The target is a cAMP phosphodiesterase from Synechococcales.

Target sequence: MALPLLLAGGAAQAAPATQAEMNLYTRIAAVNVCISRTAGVDFDKSVAIAGETIAQLIQGQHQGQIQQVPGKTLTIEELRKGSINSAVLGAAEICPKSVPPEVMKKVEAALKQAGAKAPAPSK

Starting nanobody, numbered sequentially along the chain: QVQLQESGGGLVQAGGSLRLSCAASGTISFVIYTGWYRQAPGKERELVASITRSGITNYADSVKGRFTISRDNAKNTVYLQMNSLKPEDTAVYYCAVVRRKDFTTIELGEYWGQGTQVTVSS

The structures and binding effects described here may be plausible, but all are computed rather than measured.

## Design 1: F30→V and R100→K

Binder F30 lies against target Q68 and V69, its backbone hydrogen-bonded to Q68. Binder R100 hydrogen-bonds to target S86 and the G82 backbone, and touches L89. The F30→V, R100→K variant is predicted to be strongly affinity-lowering. It cannot be placed reliably on the target. Lysine may fail to reproduce arginine's hydrogen bonds, though either mutation could be responsible.

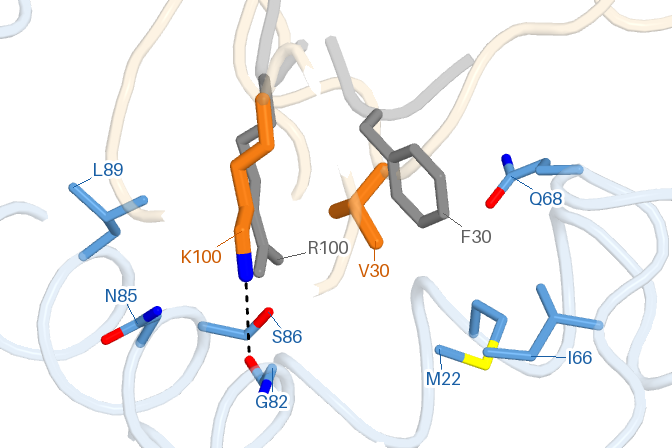
R100→K and F30→V near target Q68, G82, S86 and L89, with old side chains gray, new ones orange and target residues blue. Throughout, dashed lines are the polar contacts of just the one model drawn; the text counts only contacts that most of the models share.

## Design 2: F30→M and Y33→Q

These mutations remove the binder's rings at target Q68 and V69 (F30) and L111 (Y33). Relative to the parent, still the starting sequence, they make the nanobody a poorer predicted binder. Its new contacts are uncertain, but flexible side chains may cover these patches less well than aromatic ones.

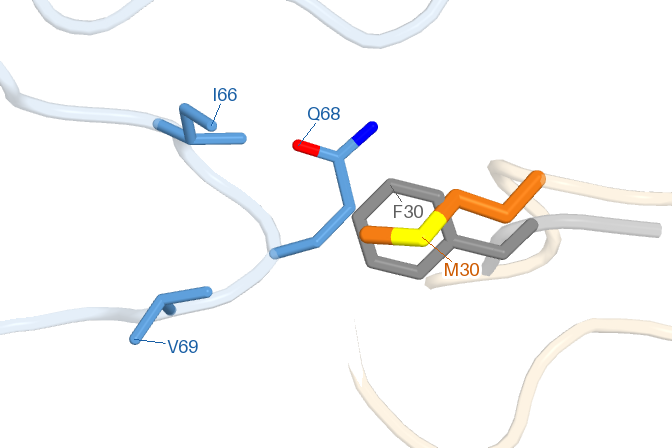
F30→M beside target I66, Q68 and V69.

## Design 3: S29→N and S54→R

Binder S29 touches target Q68, and binder S54 hydrogen-bonds to target E93. Should the binder carry S29→N and S54→R, its affinity is expected to fall sharply. No dependable binding mode emerges. Although arginine complements glutamate in charge, it may be too large for this spot.

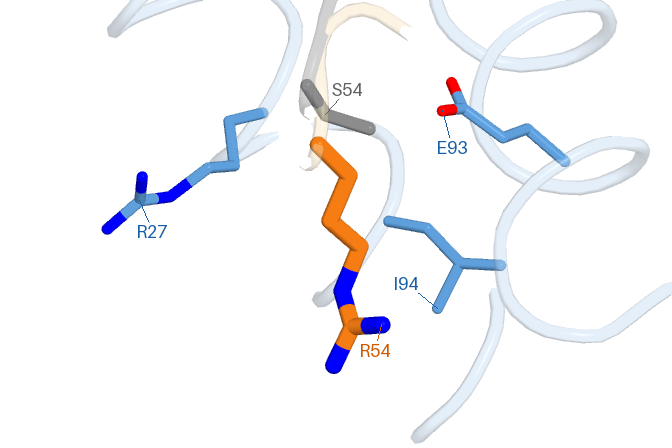
S54→R near target R27, E93 and I94.

## Design 4: S54→K and F103→R

S54→K replaces the serine bonded to target E93, while F103→R replaces a ring nestled among target M22, I66, L74, L79 and G82. In the prediction, this variant looks like a much worse binder than the parent. Its placement is unresolved. Burying a charge in that largely nonpolar pocket is probably costly, and the lysine may add to the loss.

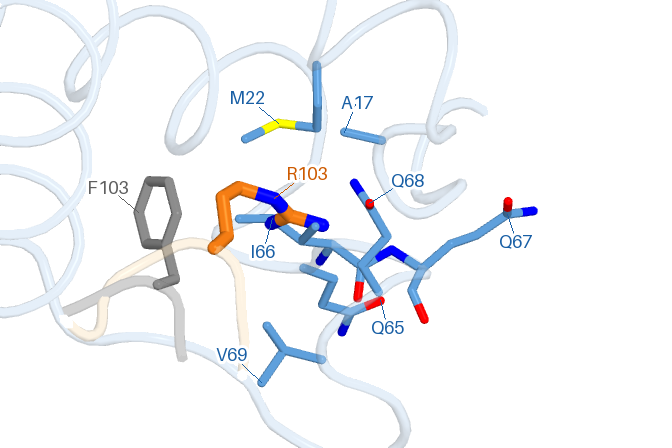
F103→R, overlaid on the parent's pose, near target M22, I66 and V69.

## Design 5: V98→I and L108→F

In the binder's CDR3, V98 only grazes target L111 and A114, while L108 rests on target A110 and L111. The V98→I, L108→F variant is predicted to be affinity-enhancing, and becomes the parent.

I98 now sits against target A114, and F108 keeps leucine's partners while reaching target L89. Binder I106 gains contact with target N85, although binder Y33 and E110 ease off target L111 and A114, respectively. The larger side chains probably fill this nonpolar helical surface better, but their contributions cannot be separated.

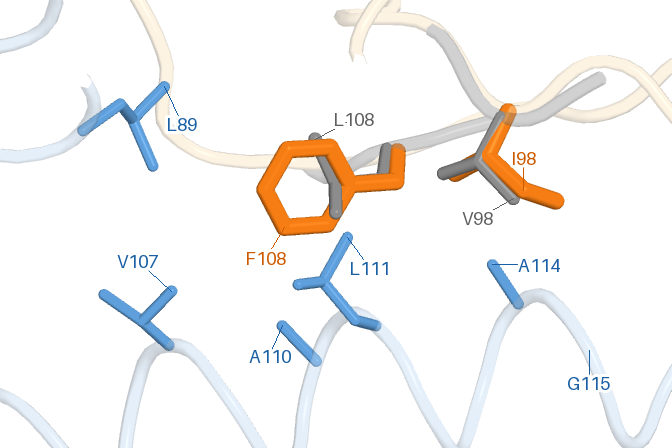
L108→F and V98→I with target L89, A110, L111 and A114.

## Design 6: I28→D and S54→P

Binder I28 makes only glancing contact with target Q19, whereas binder S54 hydrogen-bonds to target E93. Relative to the parent, I28→D and S54→P make the nanobody a far poorer predicted binder. The modelled complex is unreliable. Proline, with neither a hydroxyl nor a backbone NH, may leave E93 without a donor here or distort CDR2.

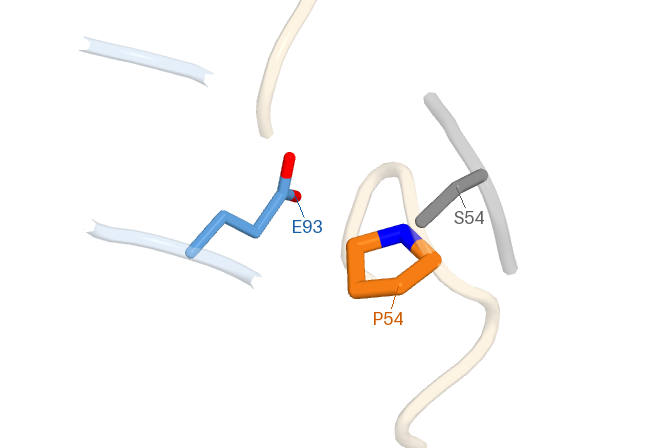
S54→P beside target E93.

## Design 7: F108→H and E110→I

Binder F108 spans target L89, A110 and L111, and binder E110 now lies against target K117. Should the binder carry F108→H and E110→I, its computed affinity will drop steeply.

H108 retains only target L111, and I110 meets target A114. Binder S29 and S54 gain contacts, but F30 loses its bond to target Q68, and binder R53 and I56 leave target N23 and E93. The smaller, more polar histidine probably suits the leucine patch poorly.

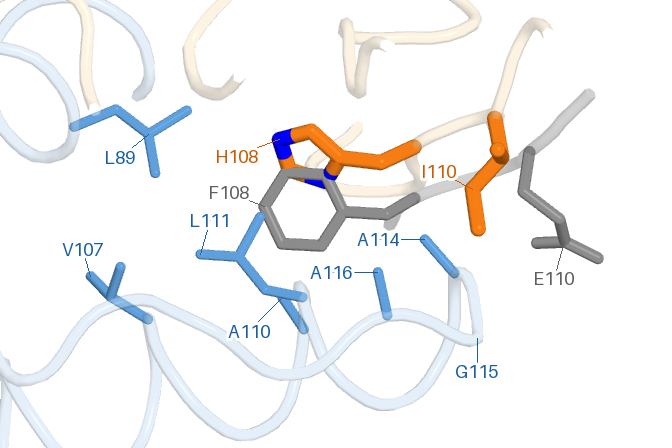
F108→H and E110→I with target L89, A110, L111 and A114.

## Design 8: T52→N and F108→N

Asparagine replaces both binder T52, which touches and hydrogen-bonds to target E93, and binder F108, which covers target L89, A110 and L111. As modelled, the variant looks like a much worse binder than the parent. Its contacts cannot be assigned with confidence, but an amide seems a poor substitute for a ring on a hydrophobic surface.

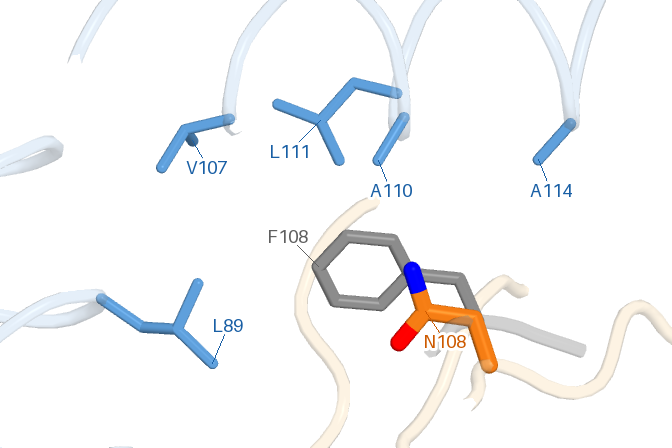
F108→N near target L89, A110 and L111.

## Design 9: S29→Y and F103→A

Binder S29 borders target Q68, and binder F103 fills the pocket around target M22, I66 and L79. The S29→Y, F103→A variant is predicted to be severely affinity-lowering. No convincing docked arrangement results. Alanine would leave the pocket mostly empty, and tyrosine might also crowd Q68.

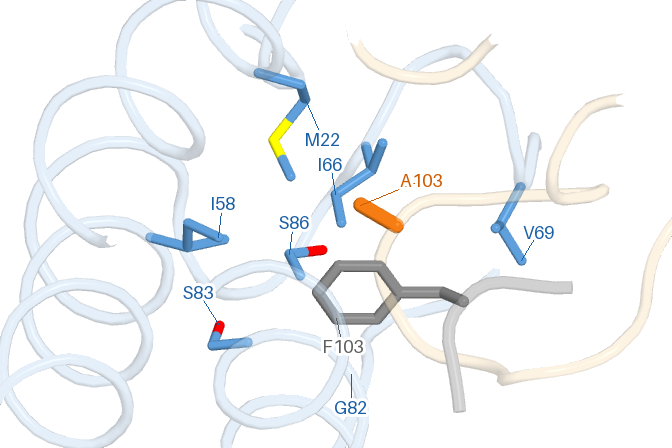
F103→A among target M22, I66, G82 and S83.

## Design 10: Y33→P and T52→I

Binder Y33 now only brushes target L111, while binder T52 hydrogen-bonds to target E93. Relative to the parent, Y33→P and T52→I make the nanobody a much weaker binder in the prediction. Where it would sit is unclear. Isoleucine lacks the hydroxyl that suits E93, and proline could disturb the nanobody's backbone.

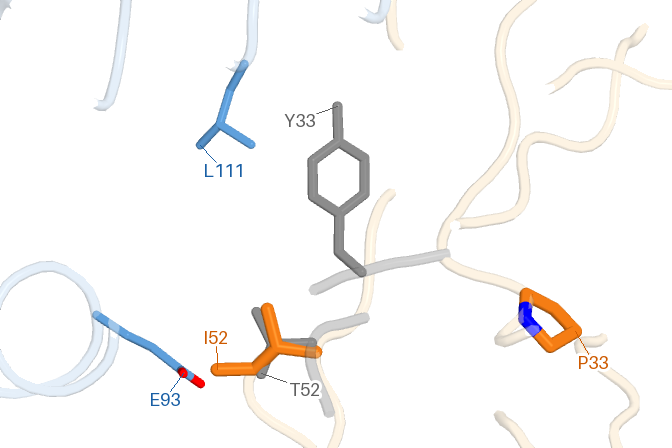
T52→I and Y33→P, overlaid on the parent's pose, with target E93 and L111.

## Design 11: F30→L and F108→S

Binder F30 contacts target Q68 and V69, and binder F108 contacts target L89, A110 and L111. Should the binder carry F30→L and F108→S, its affinity is expected to fall substantially. There is no trustworthy structure to inspect, but the result is consistent with position 108 needing hydrophobic bulk. Losing the ring at 30 may also matter.

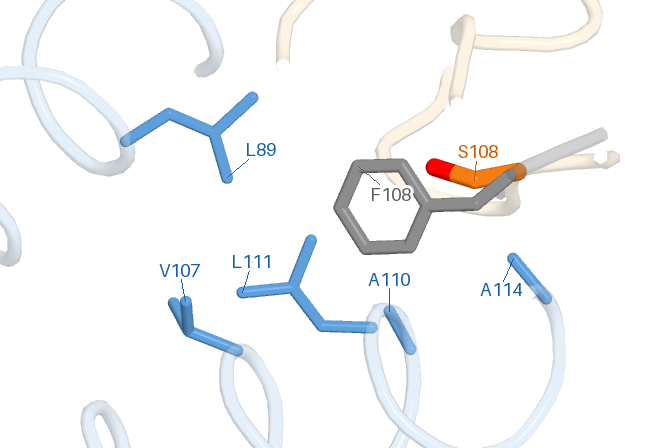
F108→S near target L89, A110 and L111.

## Design 12: T104→V and I106→M

Binder T104 touches target E78 and bonds through its backbone to target N85, which binder I106 also contacts. The T104→V, I106→M variant looks like a better binder than the parent in the prediction, and both mutations are carried forward.

V104 preserves threonine's interactions and adds target K81. M106 extends across target N85, V88 and L89, while binder I98 loses target A114. Broader nonpolar packing along the helix bearing N85 plausibly explains the pair's gain.

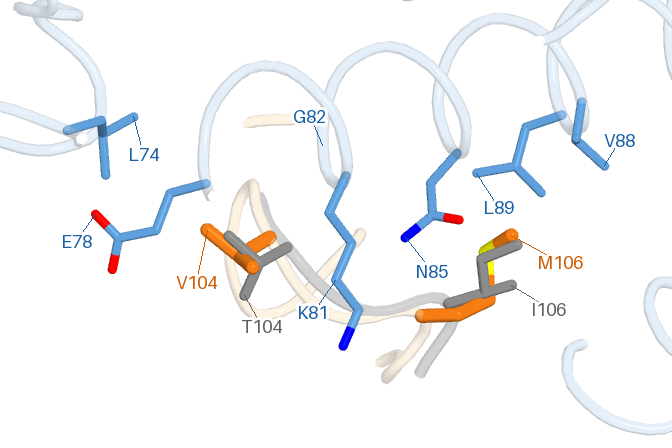
T104→V and I106→M along target E78, K81, N85, V88 and L89.

## Design 13: S54→G and E110→S

In this parent, binder S54 bonds to target E93 through both side chain and backbone, and binder E110 rests on target K117. The S54→G, E110→S variant is computed to be affinity-enhancing, and takes over as parent.

G54 keeps the backbone bond, suggesting that the hydroxyl is dispensable. S110 hydrogen-bonds to the backbone of target A114, binder I98 regains that residue, and binder W112 meets target G115. Smaller side chains may let the surfaces settle together, though neither mutation is tested alone.

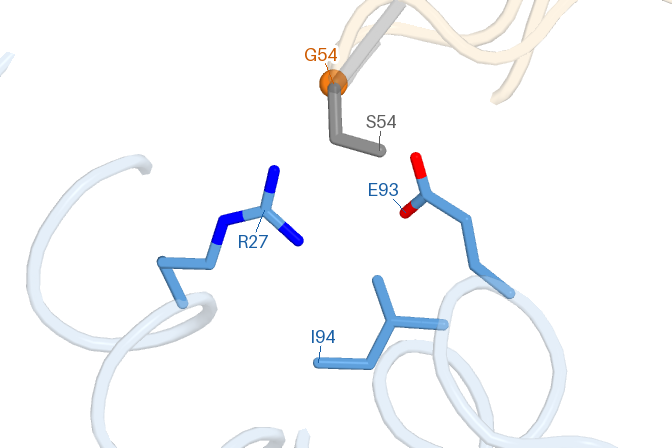
S54→G near target R27, E93 and I94.

## Design 14: F103→Y and S110→Y

Binder F103 occupies its pocket, now also touching target S83, and binder S110 bonds to target A114. Relative to the parent, tyrosine at both positions makes the nanobody a poorer predicted binder.

Y103 hydrogen-bonds to target S83 but loses L74. Y110 bonds to the backbone of target L111 and covers A114 and G115, while binder I32, I98 and W112 lose their contacts with those residues. The new bonds may not repay the cost of burying a hydroxyl and displacing neighbours.

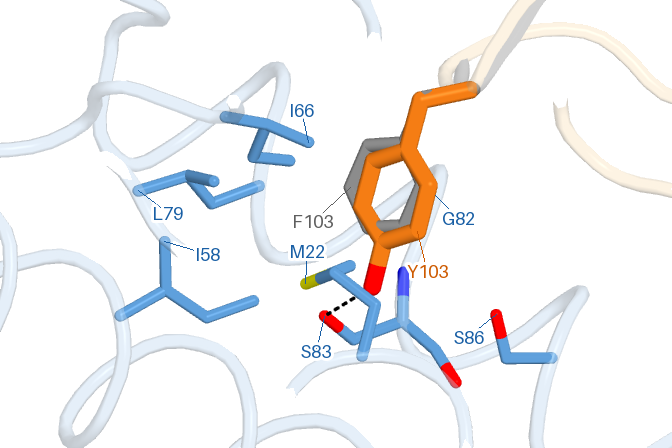
F103→Y among target M22, I66, L79 and S83.

## Design 15: F30→Y and I32→R

In the binder's CDR1, F30 holds target Q68 and V69, and I32 touches target L111. Should the binder carry F30→Y and I32→R, its predicted affinity will fall sharply.

Y30 moves to target Q19 and N23, and R32 forms a salt bridge with target E93. Binder S29, R53 and G54 lose target Q68, N23 and E93, respectively. The salt bridge apparently cannot offset this rearrangement of CDR1 and CDR2 contacts.

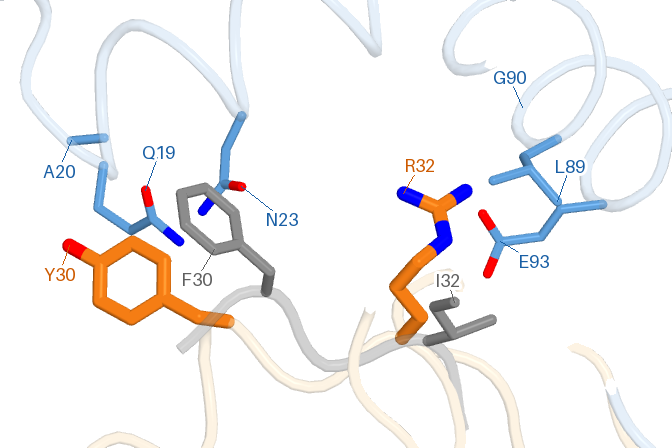
F30→Y and I32→R, with the parent overlaid on the new pose, near target Q19, N23 and E93.

## The best design and what the target favors

Design 13 is the best overall, with far better predicted binding than the start. It carries S54→G, V98→I, T104→V, I106→M, L108→F and E110→S.

Final sequence: QVQLQESGGGLVQAGGSLRLSCAASGTISFVIYTGWYRQAPGKERELVASITRGGITNYADSVKGRFTISRDNAKNTVYLQMNSLKPEDTAVYYCAVIRRKDFVTMEFGSYWGQGTQVTVSS

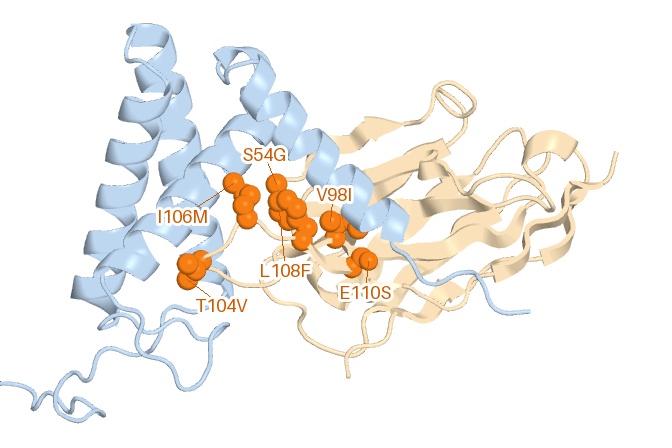
The final complex, with the target pale blue, the binder pale orange and side chains that differ from the start as orange spheres.

The predictions favor a hydrophobic CDR3 face: F103 in the pocket formed by target M22, I66, L74 and L79, V104 and M106 along the target's E78–L89 stretch, and F108 and I98 over target L89, A110, L111 and A114. Hydrogen bonds surround this packing, from binder R100 to target G82 and S86, and from the small binder S110 to target A114. Outside CDR3, the predictions favor keeping binder F30 at target Q68 and V69, nonpolar I32 at target L111, and the T52 hydroxyl plus glycine or serine at 54 facing target E93.

Because every mutation comes paired with another, these individual preferences remain inferences. The predictions disfavor charged, tiny or hydroxyl-bearing replacements at binder 103, polar residues at 108, long basic side chains or proline at 54, and new polar bonds gained at the expense of existing packing.